Fitting a minibinder to the surface of OsmC

The surface that this minibinder covers on the osmotically inducible protein OsmC, from Bacteroidota, is largely helical. It brings together two stretches of the chain, mixing nonpolar side chains with lysines and arginines. All structures and binding effects described here, however plausible, are computed predictions and have not been measured.

Target sequence: MSHIVTTSYNLGMSFTSHIDSHTLQMESSVPGNDSPGAPSPKKLMLASLTGCTGVDIVSILEKMKVSFSDFTITAIADLSASHPQIYNRVKLEYRIKIDEAERPRMERAMKLSEEKYCGVMAMFKAFATIETHLEIVPQ

Starting binder, 85 residues: MSAAERARKERALDAIGNLAVMYLMEPIPDAAIQAKYIRLARAAMEKYGQSRDDTDRVLAIMRRWIRGELDYQQVERRARDVVMN

Co-folded model of the target and the binder:
Amino acid sequence: MSHIVTTSYNLGMSFTSHIDSHTLQMESSVPGNDSPGAPSPKKLMLASLTGCTGVDIVSILEKMKVSFSDFTITAIADLSASHPQIYNRVKLEYRIKIDEAERPRMERAMKLSEEKYCGVMAMFKAFATIETHLEIVPQ
Amino acid sequence: MSAAERARKERALDAIGNLAVMYLMEPIPDAAIQAKYIRLARAAMEKYGQSRDDTDRVLAIMRRWIRGELDYQQVERRARDVVMN
């Protein structure tokens, strides 16, 4: 079974992607306009990465019956110097409000997502170095 | 116990903890999948040099886990009690 995404040109540097019953807007910046009305196509790879590992971690923590709140994942990515510019280094910063005693279970969830379950992570590791950091916010 | 022996015991416990979570992530854990996780747990204990007696005791914990008789924290604690004692 194949996944299908159709991306339609609007105008300027604006596109709409159709994914199942959903739509996603994207727009590239141009000289003289650094505030496009939608995220750039390449940065959506970072949204996919953080979303994919985020879903894994939530699923694992829920199955482990670990209570949490205020969960965020921030990707900070560097571009290669030459064209085509790719993300060659990505730092993932996980921030979560959990009991400090749950740190080992959070770390296990992160490790299993990174090494086993997150397909987007596996694809990124083919072209980028991934670093991960965890900040626990006390409950 | 030696630092090397403690490190092997910690690696064995880490592997068991991972397998317990991975089992929870199985969408349809039929009998073949359940048997697979018991084989993986045995292999992990053997890989890190744990005794046959400790291995059998950890497998008993994993079987209770598979039957839904233990929560995850109980698996962690009980496996550690076997391996570190």
């Amino acid at each position: 079974m194949s996944h299908i995404v159709t991306t339609s040109y609007n105008l300027g540097m604006s596109f709409t992607s159709h994914i199942d019953s959903h739509t996603l807007q994207m727009e590239s910046s141009v000289p003289g306009n650094d505030s496009p009305g939608a995220p750039s196509p390449k940065k959506l790879m970072l949204a996919s990465l953080t979303g994919c590992t985020g879903v894994d971690i939530v699923s694992i923590l829920e199955k482990m019956k670990v209570s949490f709140s205020d969960f965020t994942i921030t990707a900070i990515a560097d571009l290669s110097a030459s064209h085509p510019q790719i993300y060659n280094r990505v730092k993932l910063e996980y921030r979560i409000k959990i009991d400090e005693a749950e740190r080992p279970r959070m770390e296990r969830a992160m490790k299993l997502s990174e090494e086993k379950y997150c397909g987007v992570m596996a694809m990124f590791k083919a072209f980028a170095t991934i670093e991960t950091h965890l900040e626990i916010v006390p409950q | 116990m030696s630092a090397a022996e403690r490190a092997r015991k910690e690696r064995a416990l880490d592997a068991i903890g991972n397998l317990a979570v991975m089992y929870l992530m199985e969408p349809i854990p039929d009998a073949a999948i359940q048997a697979k996780y018991i084989r993986l747990a045995r292999a992990a204990m053997e890989k890190y040099g744990q005794s046959r007696d400790d291995t059998d005791r950890v497998l008993a914990i994993m079987r209770r886990w598979i039957r839904g008789e233990l929560d995850y924290q109980q698996v962690e604690r009980r496996a550690r009690d076997v391996v570190m004692n």

The binder meets this surface with helices 1 and 4. On helix 1, V21, M22, L24 and M25 cover a patch formed by target I60, K63, M64, R108, L112, K116 and Y117. Binder D14 forms salt bridges with target R108 and K111, and binder N18 hydrogen-bonds to that same arginine. From helix 4, binder Y72, Q73 and E76 gather around target R105. Each trial makes one or more replacements in the template, meaning the best binder so far, and is judged against it.

Trial 1 makes the replacement G17L in helix 1, and the modelled interface improves. Glycine, having no side chain, only grazes target R108, whereas leucine rests against it. Arginine carries its charge at the end of a hydrocarbon stem, so it can offer a nonpolar neighbour useful surface, and leucine probably fills space that glycine leaves empty. L17 enters the template.

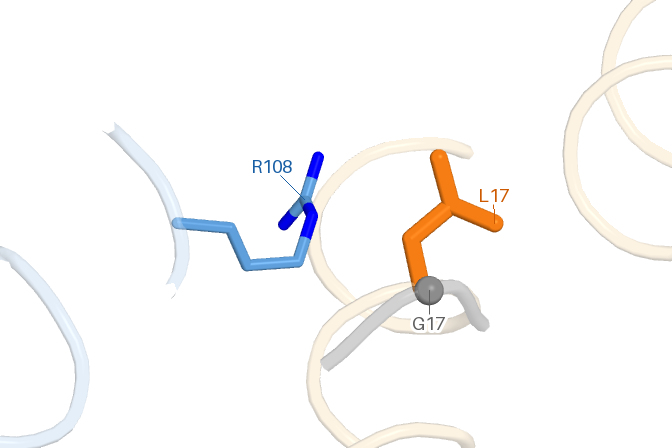
G17L beside target R108, with the old side chain in gray, the new one in orange and the target in blue. These views use one predicted model apiece and draw its polar contacts as dashes; the text counts only contacts that most of the models share.

Trial 2 tests Y72N in helix 4 and yields a poorer predicted binder. The tyrosine lies against target M64 and R105 and hydrogen-bonds to target R108. Asparagine exchanges all of this for a hydrogen bond to the backbone of target K63. A small amide apparently cannot substitute for a ring that supplies both a broad face and a polar tip, and Y72 stays.

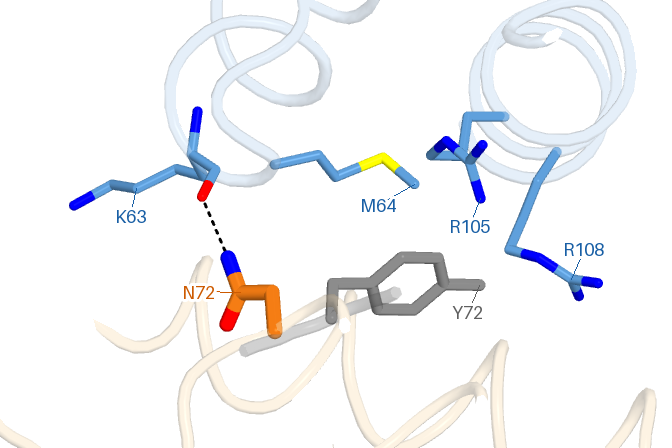
Y72N with target K63, M64, R105 and R108.

In trial 3, L17D and M22T are made together in helix 1, and the modelled interface deteriorates sharply. Aspartate keeps contact with target R108 and adds a salt bridge to it. Threonine still touches target K116 but no longer reaches target L112, as methionine does. Binder N18 also loses touch with that leucine, and binder Y72 loses its hydrogen bond to target R108. The new charge pair seems too little to offset these losses, though the cost cannot be divided between the replacements. Neither is kept.

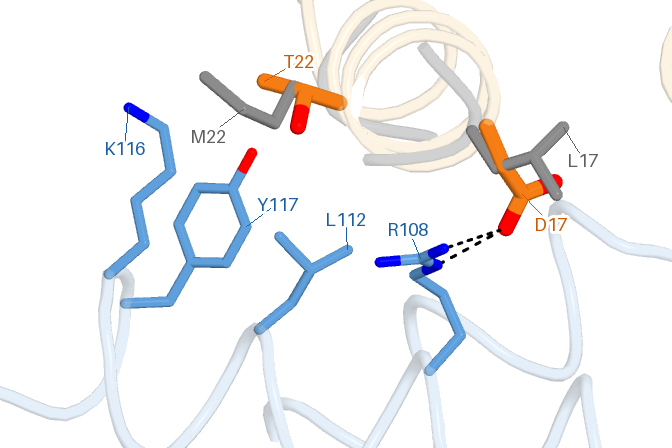
L17D and M22T with target R108, L112, K116 and Y117.

Trial 4 pairs L17D with Y72S, giving a much poorer predicted binder. The aspartate again bridges to target R108, but serine makes no lasting contact where tyrosine engages target M64, R105 and R108. Losing the ring probably contributes, as trial 2 suggests, and the aspartate may add a penalty of its own. The template is unchanged.

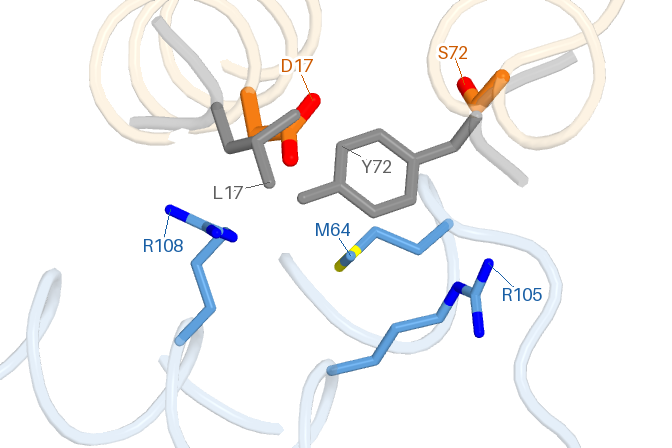
L17D and Y72S with target M64, R105 and R108.

With L17F in trial 5, the modelled interface is about as good as before. Phenylalanine leans on target R108 just as leucine does and finds no further partner. Leucine may already cover the useful surface there, leaving nothing for a larger side chain to gain. The template retains L17.

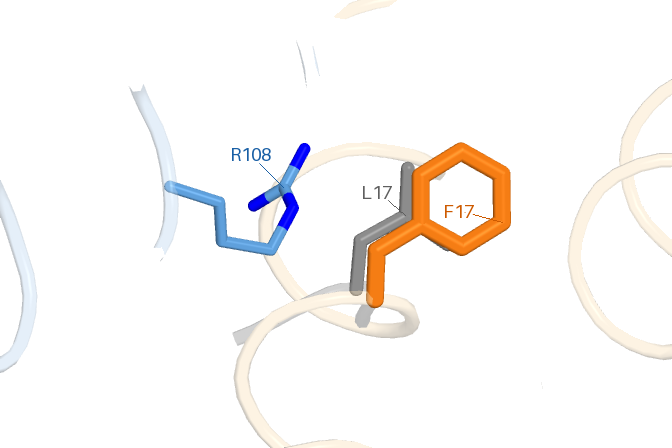
L17F beside target R108.

Trial 6 introduces N18I in helix 1, and the result is a much poorer predicted binder. Isoleucine touches target R108 and L112, but its side chain cannot make the hydrogen bond that asparagine offers the arginine. The backbone hydrogen bond between binder D14 and target R108 also disappears, and a new salt bridge from binder E76 to that arginine does not rescue the design. The likely lesson is that position 18 faces the charged end of the arginine, which needs a polar partner. The replacement is discarded.

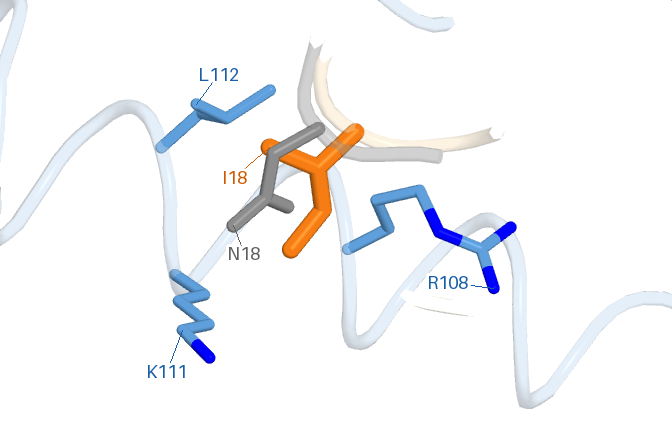
N18I with target R108, K111 and L112.

Trial 7 places L24Y farther along helix 1, and the modelled interface deteriorates. In the template, leucine touches both target K63 and M64, while tyrosine touches only the lysine. Binder V21 also comes away from target M64. The bulkier ring may fit poorly and so loosen the nonpolar cover over this methionine. L24 remains.

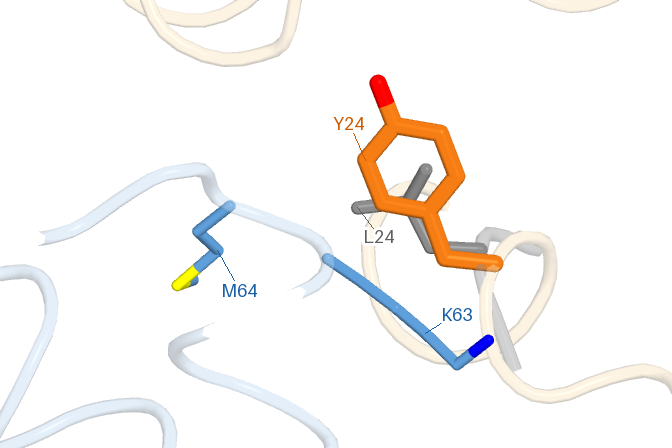
L24Y with target K63 and M64.

Trial 8 combines L17Q with M25A and produces a far poorer predicted binder. Glutamine stays against target R108 and adds a hydrogen bond to it. At position 25, methionine reaches target I60, K63 and Y117, whereas alanine loses the isoleucine and only brushes the others. Leaving this largely nonpolar patch uncovered is a plausible cause, although neither replacement is tested alone. Both are dropped.

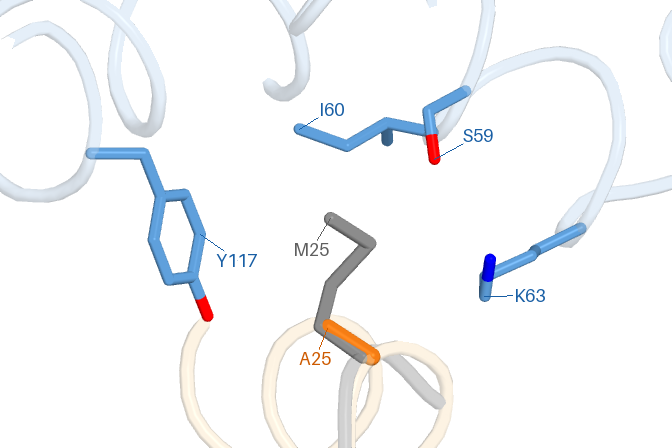
M25A with target S59, I60, K63 and Y117.

In trial 9, L17D accompanies L24W, and the modelled interface deteriorates severely. The template's leucines lie against target R108 and against target K63 and M64, respectively, but the variant cannot be placed reliably on the target, so there are no new contacts to interpret. Crowding by tryptophan would be consistent with trial 7, but that is conjecture. The template keeps both leucines.

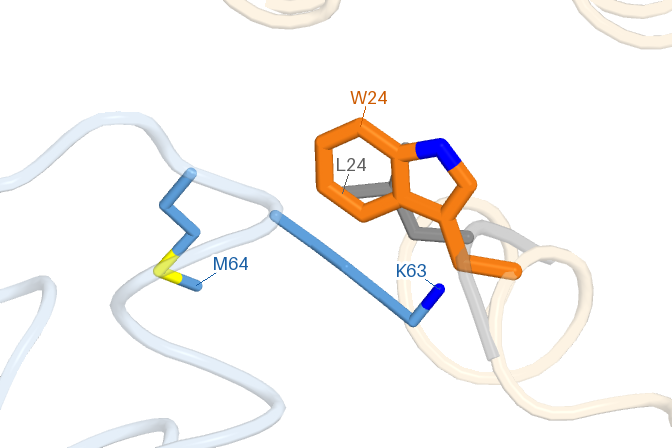
L24W with target K63 and M64.

Trial 10 makes N18D in helix 1 and D54A in helix 3, giving a better predicted binder. Aspartate is nearly the same shape as asparagine and preserves the contact with target L112, but the hydrogen bond to target R108 gives way to salt bridges with both target R108 and K111. Position 54 has no steady contact with the target before or after. Matching a negative charge to this basic patch is the more visible explanation, and it agrees with trial 6, although a contribution from D54A cannot be excluded. Both replacements enter the template.

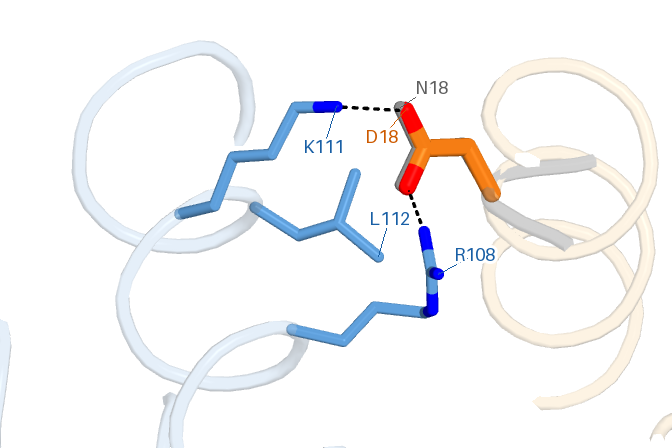
N18D with target R108, K111 and L112.

Trial 11 tries L17I, and the modelled interface deteriorates. Isoleucine still lies against target R108, but its neighbours shift. Binder V21 loses contact with that arginine, binder Y72 loses its hydrogen bond to it, and binder L24 leaves target M64, while binder M25 picks up target S59. Isoleucine branches closer to the backbone than leucine or phenylalanine, which may change how the helix sits against the target. L17 is retained.

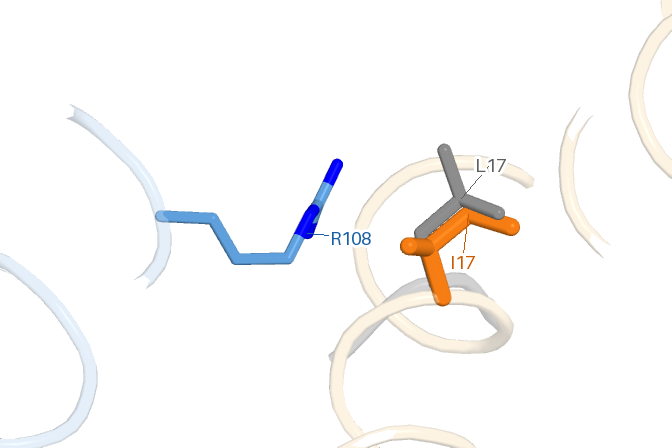
L17I beside target R108.

Trial 12 brings A35R in helix 2 together with A54T in helix 3, and predicted binding is essentially unchanged. Neither position holds a contact with the target in its old or new form, which probably explains the indifference. Neither replacement is carried forward.

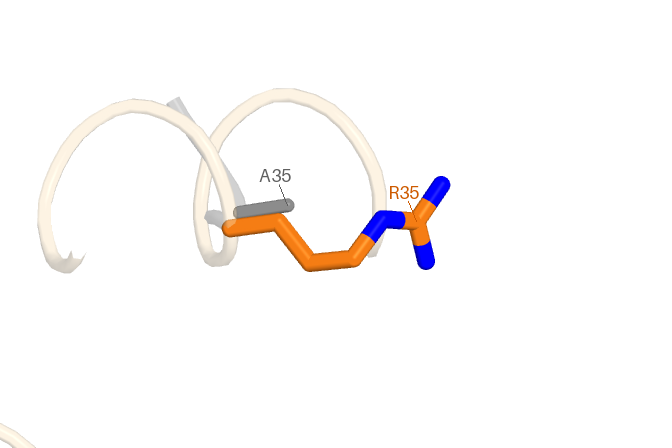
A35R, with no target residue near enough to be drawn.

Trial 13 joins L17I to E76D in helix 4, and the variant is a much poorer predicted binder. Isoleucine keeps the contact with target R108, while binder V21 and L24 again lose some of their packing. Glutamate at position 76 lies along target R105 and forms a salt bridge with it, but aspartate, shorter by one carbon, has no stable partner. Since the decline is larger than with L17I alone, the acid probably needs sufficient reach as well as negative charge. The template stays as it is.

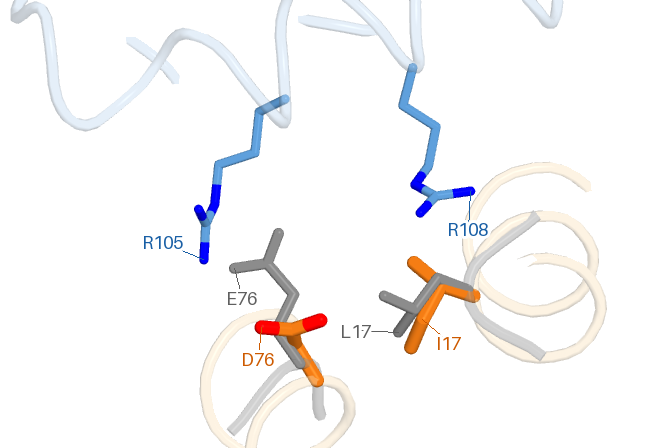
L17I and E76D with target R105 and R108.

In trial 14, the replacement is W65L in helix 3, and the modelled interface improves. Neither tryptophan nor leucine makes steady contact with the target, so the changes appear elsewhere. Binder D71, in a loop, now rests on target K65, binder Q73 hydrogen-bonds to the backbone of target M64, and binder M25 trades target K63 for S59. Packing is lost between binder L24 and target M64, and between binder E76 and target R105. The smaller side chain may let helix 4 and the adjoining loop settle differently, but these mixed changes do not clearly explain the gain. L65 joins the template.

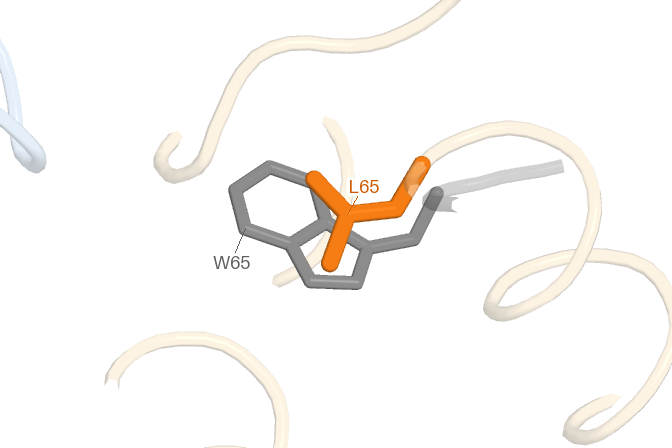
W65L, with no target residue near enough to be drawn.

Trial 15 reverses a charge with E76R, and the modelled interface deteriorates greatly. In place of a salt bridge with target R105, there is now a positive side chain close to that positive residue. Binder D71 also leaves target K65, and binder Q73 loses its hydrogen bonds to the backbone of target M64 and K65. Repulsion probably unsettles this whole edge of the interface. E76 is kept.

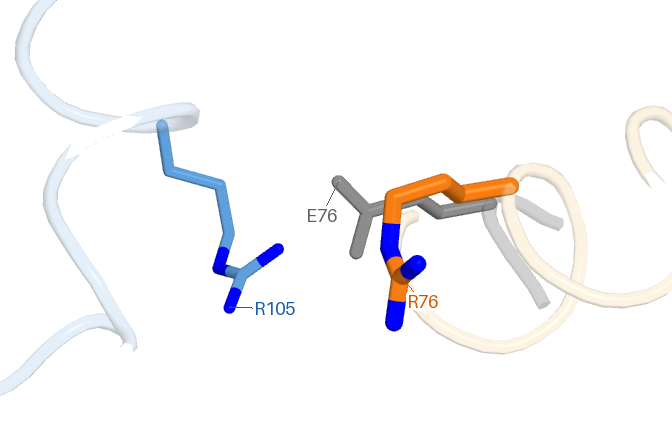
E76R beside target R105.

Trial 16 tests E76Q, which gives a poorer predicted binder. Glutamine has the reach of glutamate and hydrogen-bonds to target R105, but it cannot form the salt bridge, and binder Q73 loses its bond to the backbone of target K65. The penalty is milder than for arginine, as expected if removing an attraction costs less than introducing a repulsion. The template again keeps E76.

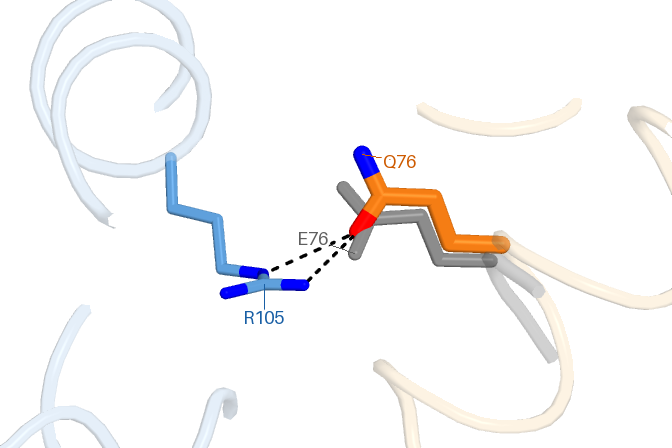
E76Q beside target R105.

The best design overall is the template established in trial 14. It carries G17L, N18D, D54A and W65L, its interface is modelled with confidence, and it is a far better predicted binder than the starting design.

Final binder: MSAAERARKERALDAILDLAVMYLMEPIPDAAIQAKYIRLARAAMEKYGQSRDATDRVLAIMRRLIRGELDYQQVERRARDVVMN

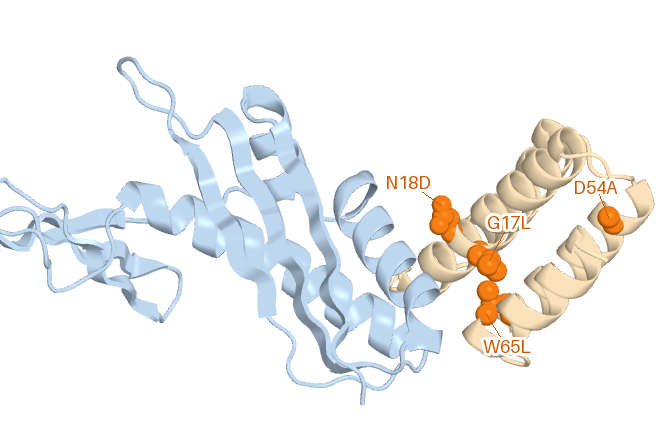
The whole final complex, with the target in pale blue, the binder in pale orange and the side chains that differ from the start as orange spheres.

Against this surface, the predictions favor a binder that places acids precisely opposite the target's basic residues. Aspartates at binder positions 14 and 18 meet target R108 and K111, and glutamate at binder position 76 has both the charge and the length to engage target R105. They also favor nonpolar cover beside these charges: leucine, or about equally phenylalanine, at binder position 17 against target R108, and binder V21, M22, L24 and M25 over the patch around target I60, M64, L112 and Y117. Binder Y72 supplies a ring against target M64 and R105 and a hydrogen bond to target R108, while binder Q73 adds hydrogen bonds nearby. Away from the contact surface, leucine is preferred to tryptophan at binder position 65.

The predictions disfavor isoleucine at binder positions 17 and 18, a bulky aromatic at 24, a small polar residue at 72, and a shortened, neutral or positive side chain at 76. Shorter side chains at 22 and 25 and aspartate at 17 also call for caution, although they appear only in paired replacements. A new salt bridge is not enough to make a better predicted binder, and it appears most useful where the surrounding packing and hydrogen bonds are preserved.